# Designing an antibody Fv against Ubiquitin-related modifier 1

The target is Ubiquitin-related modifier 1: MTELNITLQFSGGMELLFDKQIEIKTSIPSEINGVKTTMKELIEFVKDKHLKERPELFVDGDTVRPGILVLINDADWELEGELEYEVAEGDKIVFISTLHGG

The starting Fv, numbered sequentially along each chain, is: VH: QVQLVQSGAEVKKPGSSVKVSCKASGYTEILRAIHWVRQAPGQGLEWIGVISLFTGQTAYNQKFKGRATITADKSTSTAYMELSSLRSEDTAVYYCARIARSWTTSTTEESVWGQGTLVTVSS VL: QIQLTQSPSSLSASVGDRVTITCSASSSVRSLYWYQQKPGKAPKAWIYKASILESGVPSRFSGSGSGTDYTLTISSLQPEDFATYYCQQLKQGLRTFGGGTKVEIK

Predicted structure:
């Protein structure tokens, strides 16, 4: 049973949904239900374990709300495979609210 | 309602460079990245690379290593693709595109393609 | 880098026929995308995540597969389905297109 140590960061107002925490160091299993942990599972983990309020401002279905940018190790997750990115030991995941009325 | 409008057709000599522009208009806040894809006459699609409009980071198809440079100017909502050391086999229609996400059916995530820019490389 | 091989490269079929197009990857990919392109037009996104139809795509289209082997099927070919279909994969930020399958109506 392998745990991945990861860093979560929140900015652009996202931190307000997480009790003003701008950084959380945590761990997540490398596999969930026999499947390698991806950003899909990580987002649900973040919602279930760390989100303090207003889940509709963070998630939309299985993923983040469209107005949220996601960085994986300082790279835009769109360059990395988005929900299908396999989370790795030491990953830094940043959630940034950017759609704020323009 | 994002539109991508590309610069006009170009005729270039072998060994020169071309820089194609792609200007975004409309509700551009949903643009995260711009991809470049080309299509030689009568042939298939070939991915060139991508730029993140948020970070400025790029990734390239290895085939174009050292010849393609993708940039963006956030102040004008314009992406650019420059291809150097042109050869006749670089004759193609060059597209910029927002390629739809892998994770949502939201209408704000629809694919949008530019009209294409014909680049002809001939002596 | 992952290569995608489409089969066949072209085909002719009659209206009403069932058409199947395959896409094989040189190594396993997590998901596959399909595009439709008509002559003189930019490609249109058609199927994502191997099997999910984009908005407005007729239900006669379906996609399936996993790992290295994927298919696009048209259950009853219509005249408007005349086009070239491309598969595409995304892995670690890099995208590859297949060579395309041109569907011609007999």
């Amino acid at each position: 049973m392998t745990e991945l140590n990861i860093t979560l960061q929140f900015s652009g107002g996202m931190e307000l949904l997480f009790d003003k925490q701008i950084e959380i160091k945590t761990s997540i299993p490398s596999e969930i239900n026999g499947v390698k942990t991806t950003m899909k599972e990580l987002i649900e983990f973040v919602k279930d374990k760390h989100l303090k309020e207003r889940p509709e401002l963070f998630v939309d279905g299985d993923t983040v709300r469209p107005g949220i940018l996601v960085l994986i190790n300082d790279a835009d997750w769109e360059l990395e495979g988005e929900l299908e990115y396999e989370v790795a030991e030491g990953d830094k995941i940043v959630f940034i609210s950017t759609l704020h009325g323009g | 309602q994002v539109q991508l409008v590309q610069s006009g057709a170009e005729v270039k000599k072998p060994g020169s460079s071309v820089k194609v522009s792609c200007k975004a208009s409309g509700y551009t806040e949903i643009l995260r990245a711009i991809h470049w894809v080309r299509q030689a006459p009568g042939q298939g699609l070939e991915w060139i690379g991508v730029i993140s409009l948020f970070t400025g980071q790029t990734a390239y198809n290895q085939k174009f290593k050292g010849r393609a440079t993708i940039t963006a100017d956030k102040s004008t909502s314009t992406a650019y693709m420059e291809l150097s050391s042109l050869r006749s086999e670089d004759t193609a229609v060059y597209y910029c595109a927002r390629i739809a996400r892998s994770w949502t059916t939201s209408t704000t995530e629809e694919s949008v393609w530019g009209q294409g820019t014909l680049v002809t490389v001939s002596s | 880098q992952i290569q995608l091989t489409q089969s066949p490269s072209s085909l002719s079929a009659s209206v009403g026929d069932r058409v199947t197009i395959t896409c094989s990857a040189s190594s396993s990919v997590r998901s596959l995308y399909w595009y439709q392109q008509k002559p003189g037009k930019a490609p249109k996104a058609w199927i994502y995540k191997a099997s999910i139809l984009e908005s407005g795509v007729p239900s006669r289209f379906s996609g399936s597969g996993s790992g290295t082997d994927y298919t696009l099927t048209i259950s009853s070919l219509q005249p408007e389905d005349f086009a070239t279909y491309y598969c595409q994969q995304l892995k670690q930020g890099l995208r590859t297109f297949g060579g395309g399958t041109k569907v011609e109506i007999k």

Every structure and outcome here comes from computational prediction, and none has been measured in an experiment.

## Variant 1

What happens when heavy-chain Ser52 to Asn (CDR-H2) is paired with light-chain Arg30 to Asn (CDR-L1)?

Result: Predicted binding is greatly reduced relative to the starting design, which remains the template. There, heavy-chain Ser52 hydrogen-bonds to target Asp76, and light-chain Arg30 rests against target Glu86. The variant cannot be placed reliably on the target, and the effects of the two mutations cannot be separated.

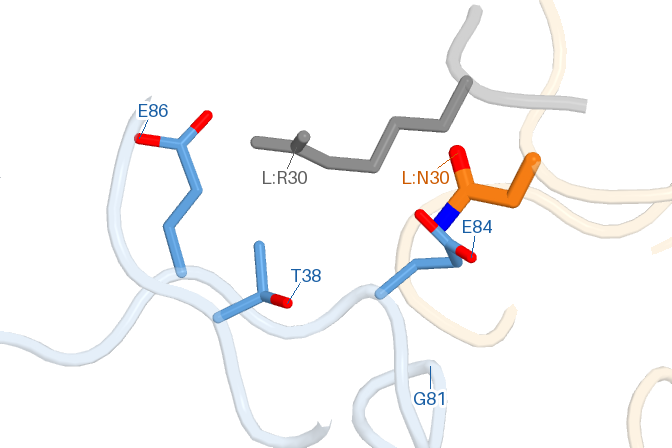
Light-chain Arg30 to Asn, with the old side chain gray, the new one orange, and target Thr38, Gly81, Glu84 and Glu86 blue. In every panel, a dashed line is a polar contact in that particular model; the description keeps to bonds found in a majority of the models.

## Variant 2

How does heavy-chain Ser102 to Leu, in CDR-H3, fare?

Result: Predicted binding is essentially unchanged, and the template stays. Serine hydrogen-bonds to target Glu82, whereas leucine has no hydroxyl and only grazes it. That bond appears to contribute little.

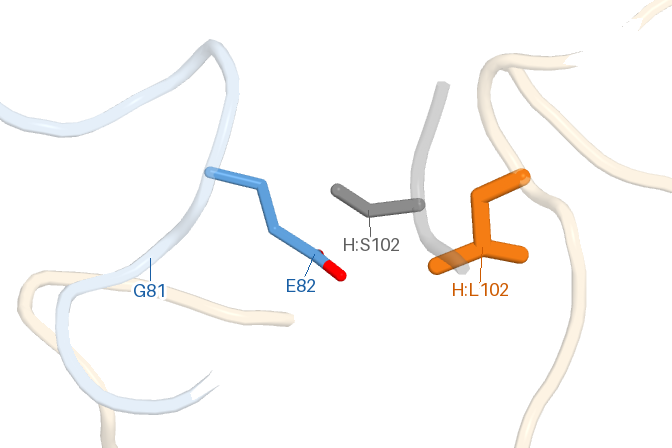
Heavy-chain Ser102 to Leu, beside target Gly81 and Glu82.

## Variant 3

What follows from heavy-chain Arg32 to Val (CDR-H1) together with heavy-chain Gln57 to His (CDR-H2)?

Result: The predicted effect is strongly negative, and neither mutation is kept. In the template, Arg32 lies against target Glu78, while Gln57 hydrogen-bonds to the backbone of target Asp74 and Asp76 and touches Ala75 between them. Disturbing either site could be costly, but the variant has no dependable pose to inspect.

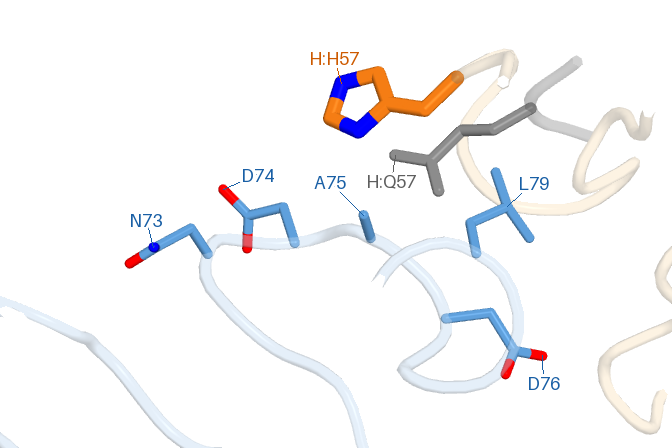
Heavy-chain Gln57 to His, with target Asp74, Ala75 and Asp76.

## Variant 4

What does heavy-chain Gln57 to Tyr do on its own?

Result: This mutation is predicted to weaken binding severely, so Gln57 stays. The model finds no convincing placement for the variant. Glutamine's flexible amide can both donate and accept hydrogen bonds, and a bulky ring probably cannot reproduce its fit to the target backbone at Asp74 and Asp76.

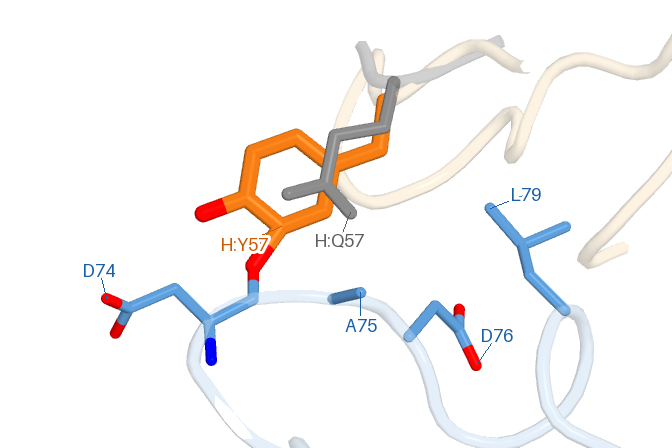
Heavy-chain Gln57 to Tyr, with target Asp74, Ala75, Asp76 and Leu79.

## Variant 5

How does the model respond to light-chain Arg30 to Tyr?

Result: The predicted effect is neutral, and the template keeps arginine. Tyrosine extends the contact with target Glu86 to Glu84 and Tyr85. Elsewhere, heavy-chain Arg101 gains a salt bridge to target Glu82 and heavy-chain Thr104 meets target Asp62, while heavy-chain Trp103 leaves target Leu83. Added contacts do not necessarily make a better design.

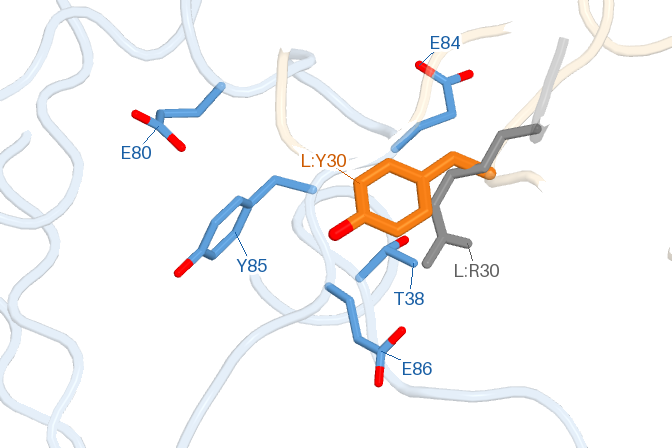
Light-chain Arg30 to Tyr, near target Glu84, Tyr85 and Glu86.

## Variant 6

What if CDR-H2 takes both heavy-chain Ser52 to His and Gln57 to Val?

Result: By the model, this variant is far less likely to bind, and it is dropped. Both original residues hydrogen-bond to target Asp76, with Gln57 also reaching target Asp74. Valine's side chain cannot make such bonds, and histidine may crowd the serine's place, although no trustworthy pose is available to confirm this.

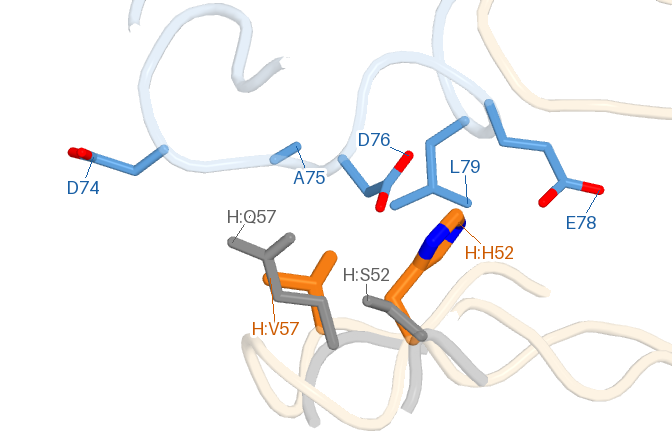
Heavy-chain Ser52 to His and Gln57 to Val, with target Asp74, Ala75 and Asp76.

## Variant 7

What comes of heavy-chain Ala33 to Leu (CDR-H1) with heavy-chain Trp103 to Leu (CDR-H3)?

Result: Predicted binding is reduced, so the template stands. Leu33 presses on target Glu78, which alanine only brushes. Trp103 contacts target Thr63, Trp77 and Leu83, but Leu103 retains just a faint touch on Thr63.

The pose also shifts, with heavy-chain Arg101 forming a salt bridge to target Glu78 and heavy-chain Ser106 a hydrogen bond to target Asp60. Either added bulk at position 33 or leucine's poor fit at 103 could explain the loss.

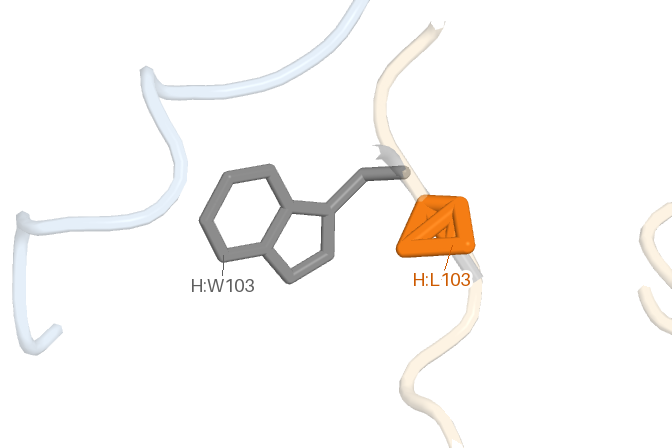
Heavy-chain Trp103 to Leu, with the old binder overlaid on the new pose and no target residue near enough to draw.

## Variant 8

How do heavy-chain Arg32 to Leu, Ser52 to Glu and Ser106 to Pro, one in each heavy-chain CDR, act together?

Result: The predicted effect is heavily negative, and all three are discarded. No reliable complex emerges. In the template, Arg32 meets target Glu78, Ser52 bonds to target Asp76, and Ser106 has no stable partner. A glutamate beside Asp76 plausibly brings charge repulsion, though the other mutations may share the blame.

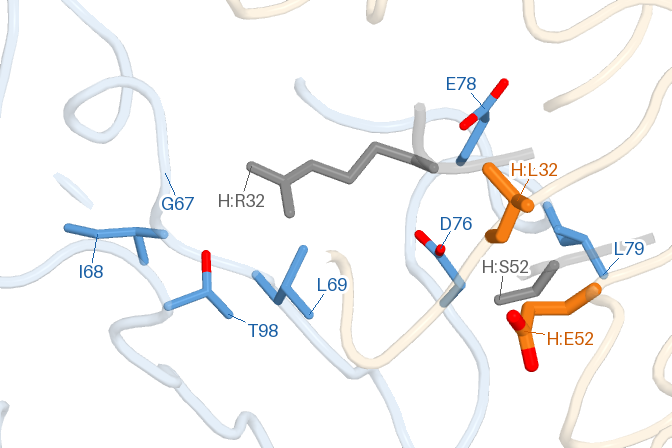
Heavy-chain Arg32 to Leu and Ser52 to Glu, near target Leu69, Asp76, Glu78 and Leu79.

## Variant 9

What is the effect of heavy-chain Thr104 to Ser (CDR-H3) plus light-chain Leu90 to Ile (CDR-L3)?

Result: Predicted binding is improved, and this variant becomes the template. The mutated residues' own contacts do not explain why: before and after, heavy-chain position 104 has no lasting contact and light-chain position 90 only skims target Gly81. The benefit may be indirect, since heavy-chain Ala59 now meets target Leu79, heavy-chain Arg101 meets target Glu82, and heavy-chain Thr105 hydrogen-bonds to target Asp60.

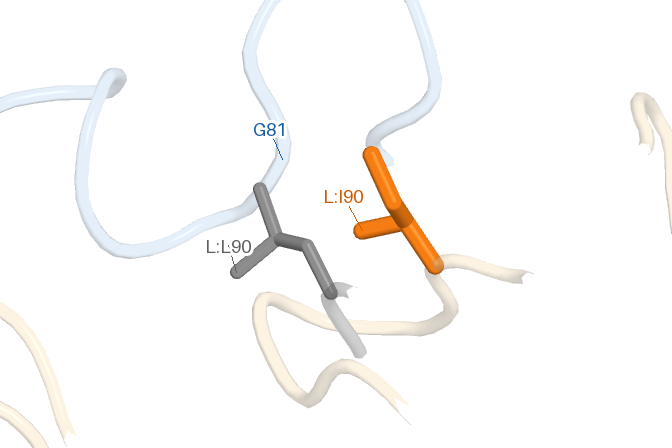
Light-chain Leu90 to Ile, beside target Gly81.

## Variant 10

Where do light-chain Tyr33 to Phe (CDR-L1) and light-chain Gln92 to Asn (CDR-L3) lead?

Result: The pair is predicted to weaken binding and is not retained. Position 33 loses its slight contact with target Glu84, and the shorter Asn92 still brushes target Glu80 but no longer Leu79. Target Glu78 gains hydrogen bonds from heavy-chain His35 and light-chain Arg95, yet loses its packing with heavy-chain Arg32. That exchange may be unfavorable, but neither mutation is tested alone.

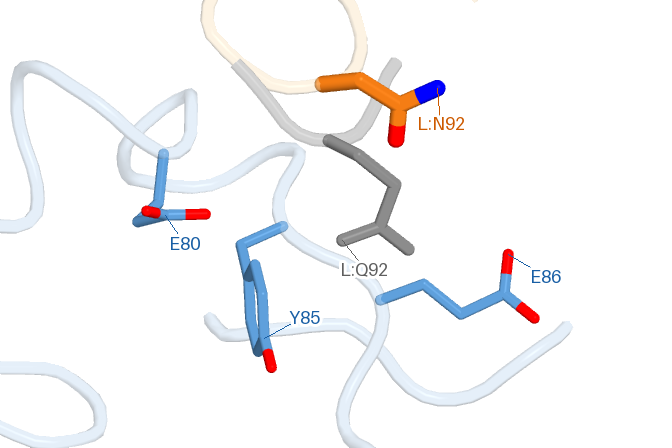
Light-chain Gln92 to Asn, with target Glu80, Tyr85 and Glu86.

## Variant 11

What does the model make of heavy-chain Trp103 to Tyr?

Result: Predicted binding stays about level, leaving the template as it is. Tryptophan here contacts target Asp62 and Leu83, while tyrosine contacts Thr63 and Leu83. Hydrogen bonds appear from heavy-chain Ser104 to target Asp62 and from light-chain Gln92 to the backbone of target Glu86, as heavy-chain Thr105 releases target Asp60. The changes seem to balance.

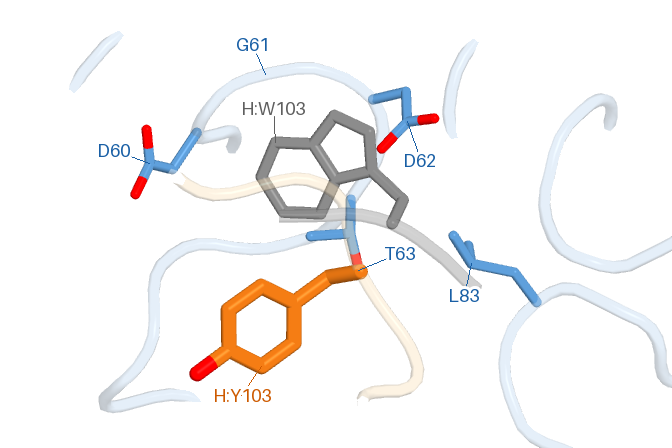
Heavy-chain Trp103 to Tyr, near target Asp62, Thr63 and Leu83.

## Variant 12

How does heavy-chain Ser102 to Ile compare with the template?

Result: The variant is less likely to bind, by the model, and is set aside. Neither residue holds a steady contact with the target, but neighboring heavy-chain Arg101 loses its packing against target Glu82. Since leucine is tolerated on the earlier template, isoleucine's branching close to the backbone may be what disturbs the loop.

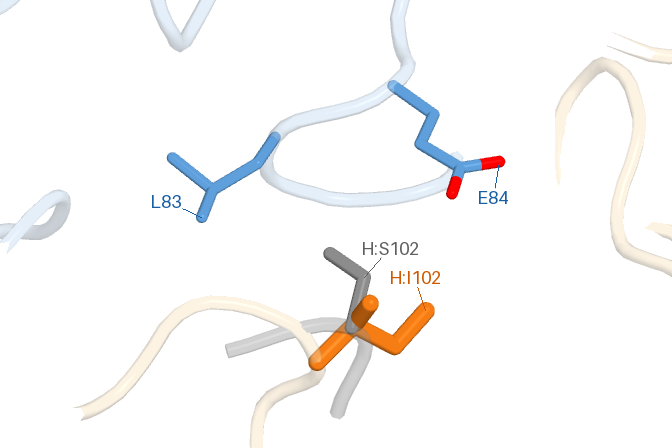
Heavy-chain Ser102 to Ile, with target Leu83 and Glu84.

## Variant 13

What happens with heavy-chain Phe54 to Ile in CDR-H2, combined with Ser102 to Arg and Trp103 to Gly in CDR-H3?

Result: The predicted effect is positive, and all three enter the template. Ile54 preserves phenylalanine's hydrophobic contact with target Leu69. Arg102, unlike the serine, lightly touches target Thr63, Glu82 and Leu83. Gly103 trades tryptophan's packing on target Asp62 and Leu83 for a backbone-to-backbone hydrogen bond with Asp62, while heavy-chain Ala59 loses contact with target Leu79.

Glycine may let the loop approach more closely, and arginine may suit the acidic surroundings, but the credit belongs to the set.

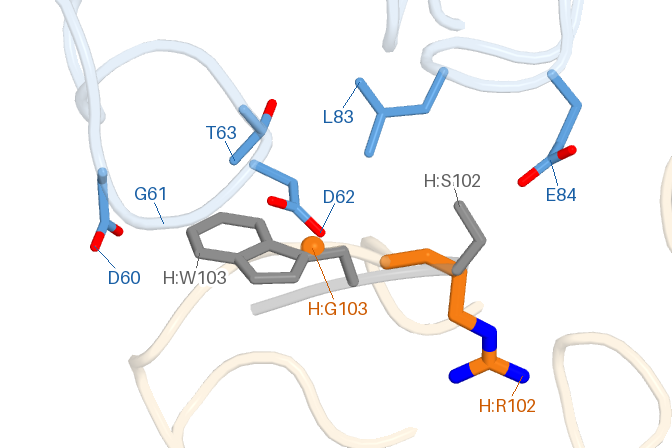
Heavy-chain Trp103 to Gly and Ser102 to Arg, near target Asp62, Thr63 and Leu83.

## Variant 14

What follows from heavy-chain Thr107 to Tyr, further along CDR-H3?

Result: The mutation is predicted to strengthen binding and is carried forward. Threonine has no stable partner, whereas tyrosine reaches target Pro66, and heavy-chain Thr105 also settles against target Gly61. Aromatic rings often stack well on proline, a likely reason for the gain.

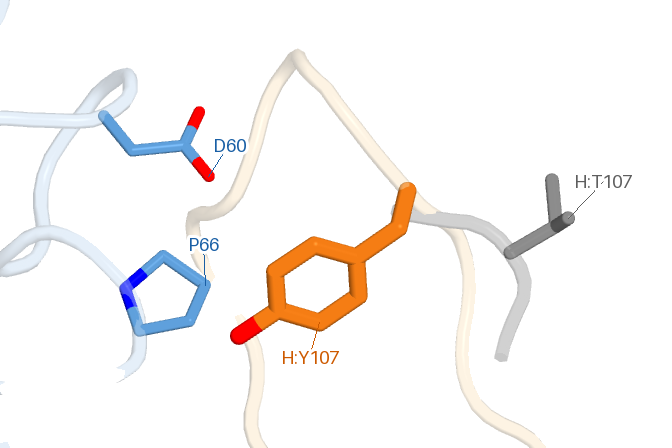
Heavy-chain Thr107 to Tyr, with target Asp60 and Pro66.

## Variant 15

How does light-chain Ser31 to Asn, in CDR-L1, turn out?

Result: There is no appreciable change in predicted binding, so serine stays. Asparagine rests against target Glu84, which serine scarcely reaches, but the closer contact brings no evident benefit.

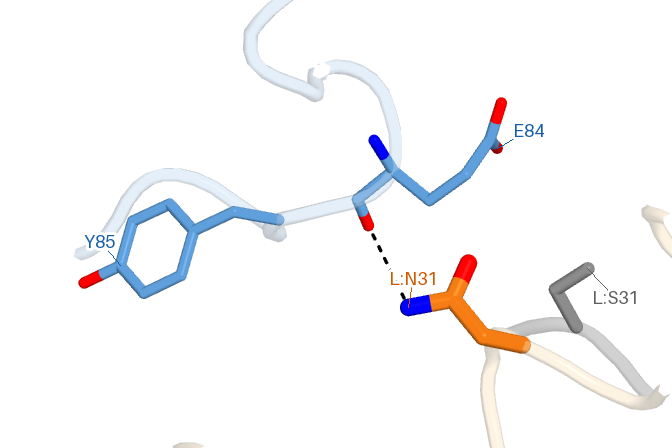
Light-chain Ser31 to Asn near target Glu84 and Tyr85, with the old binder overlaid on the new pose.

## Variant 16

What is the effect of light-chain Tyr33 to Ala?

Result: Predicted binding is about the same, and the template is retained. Removing the ring costs only a marginal contact with target Glu84. This tolerance hints that light-chain Gln92 to Asn is the costly part of variant 10, although the template and the replacement at position 33 both differ.

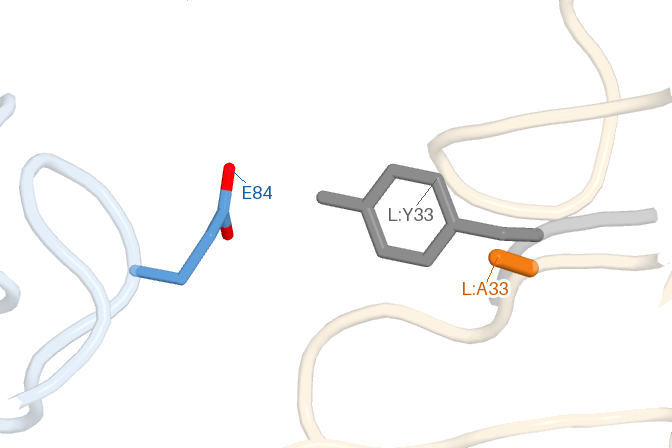
Light-chain Tyr33 to Ala, with target Glu84.

## Variant 17

What does light-chain Ile90 to Val do?

Result: The predicted effect is neutral, and isoleucine remains. Isoleucine skims target Gly81, and the smaller valine skims Gly81 and Glu84. Either branched side chain seems adequate at this lightly engaged position.

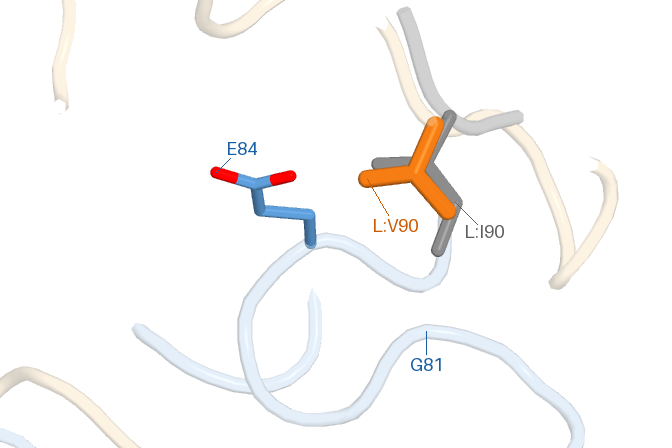
Light-chain Ile90 to Val, near target Gly81 and Glu84.

## The resulting design

The best design is variant 14, whose predicted binding is greatly improved over the start and whose interface is modelled with confidence. It carries heavy-chain Phe54 to Ile, Ser102 to Arg, Trp103 to Gly, Thr104 to Ser and Thr107 to Tyr, plus light-chain Leu90 to Ile.

Its sequence is: VH: QVQLVQSGAEVKKPGSSVKVSCKASGYTEILRAIHWVRQAPGQGLEWIGVISLITGQTAYNQKFKGRATITADKSTSTAYMELSSLRSEDTAVYYCARIARRGSTSYTEESVWGQGTLVTVSS VL: QIQLTQSPSSLSASVGDRVTITCSASSSVRSLYWYQQKPGKAPKAWIYKASILESGVPSRFSGSGSGTDYTLTISSLQPEDFATYYCQQIKQGLRTFGGGTKVEIK

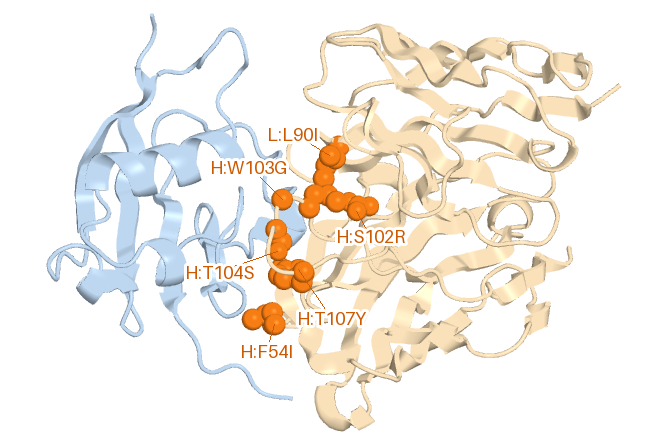
The final complex, with the target pale blue, the binder pale orange, and side chains that differ from the start as orange spheres.

## What this target wants from a binder

The predictions favor hydrogen-bond donors and positive charges against this acidic surface. In CDR-H2, they favor heavy-chain Gln57, whose amide holds the backbone of target Asp74 and Asp76, and the small hydroxyl of heavy-chain Ser52 beside Asp76. In the final model, heavy-chain Arg32 and Arg101 form salt bridges with target Glu78.

In CDR-H3, the favored arrangement uses small residues along the target's Asp60 to Asp62 loop: heavy-chain Gly103 bonds to the Asp62 backbone, and heavy-chain Ser104, Thr105 and Ser106 bond to Asp60. Nonpolar target residues take aromatic or aliphatic partners, with heavy-chain Tyr107 on target Pro66, heavy-chain Ile54 on target Leu69 and heavy-chain Val50 on target Leu79.

Light-chain Gln92 and Gly93 bond to the target backbone at Glu86 and Glu80, respectively. Light-chain Arg30 forms a salt bridge with target Glu41, despite the like charge of nearby target Lys40, though tyrosine serves about as well in the starting design. Adding or removing contact with target Glu84 alone appears to matter little.

Above all, the predictions argue against replacing heavy-chain Gln57, where tyrosine alone causes a large loss. They also caution against larger or acidic residues at heavy-chain position 52 and aliphatic replacements for heavy-chain Arg32, although that evidence comes only from combined mutations. Isoleucine at heavy-chain position 102 is disfavored even without a steady target contact, which suggests that loop shape needs as much care as the contacts themselves.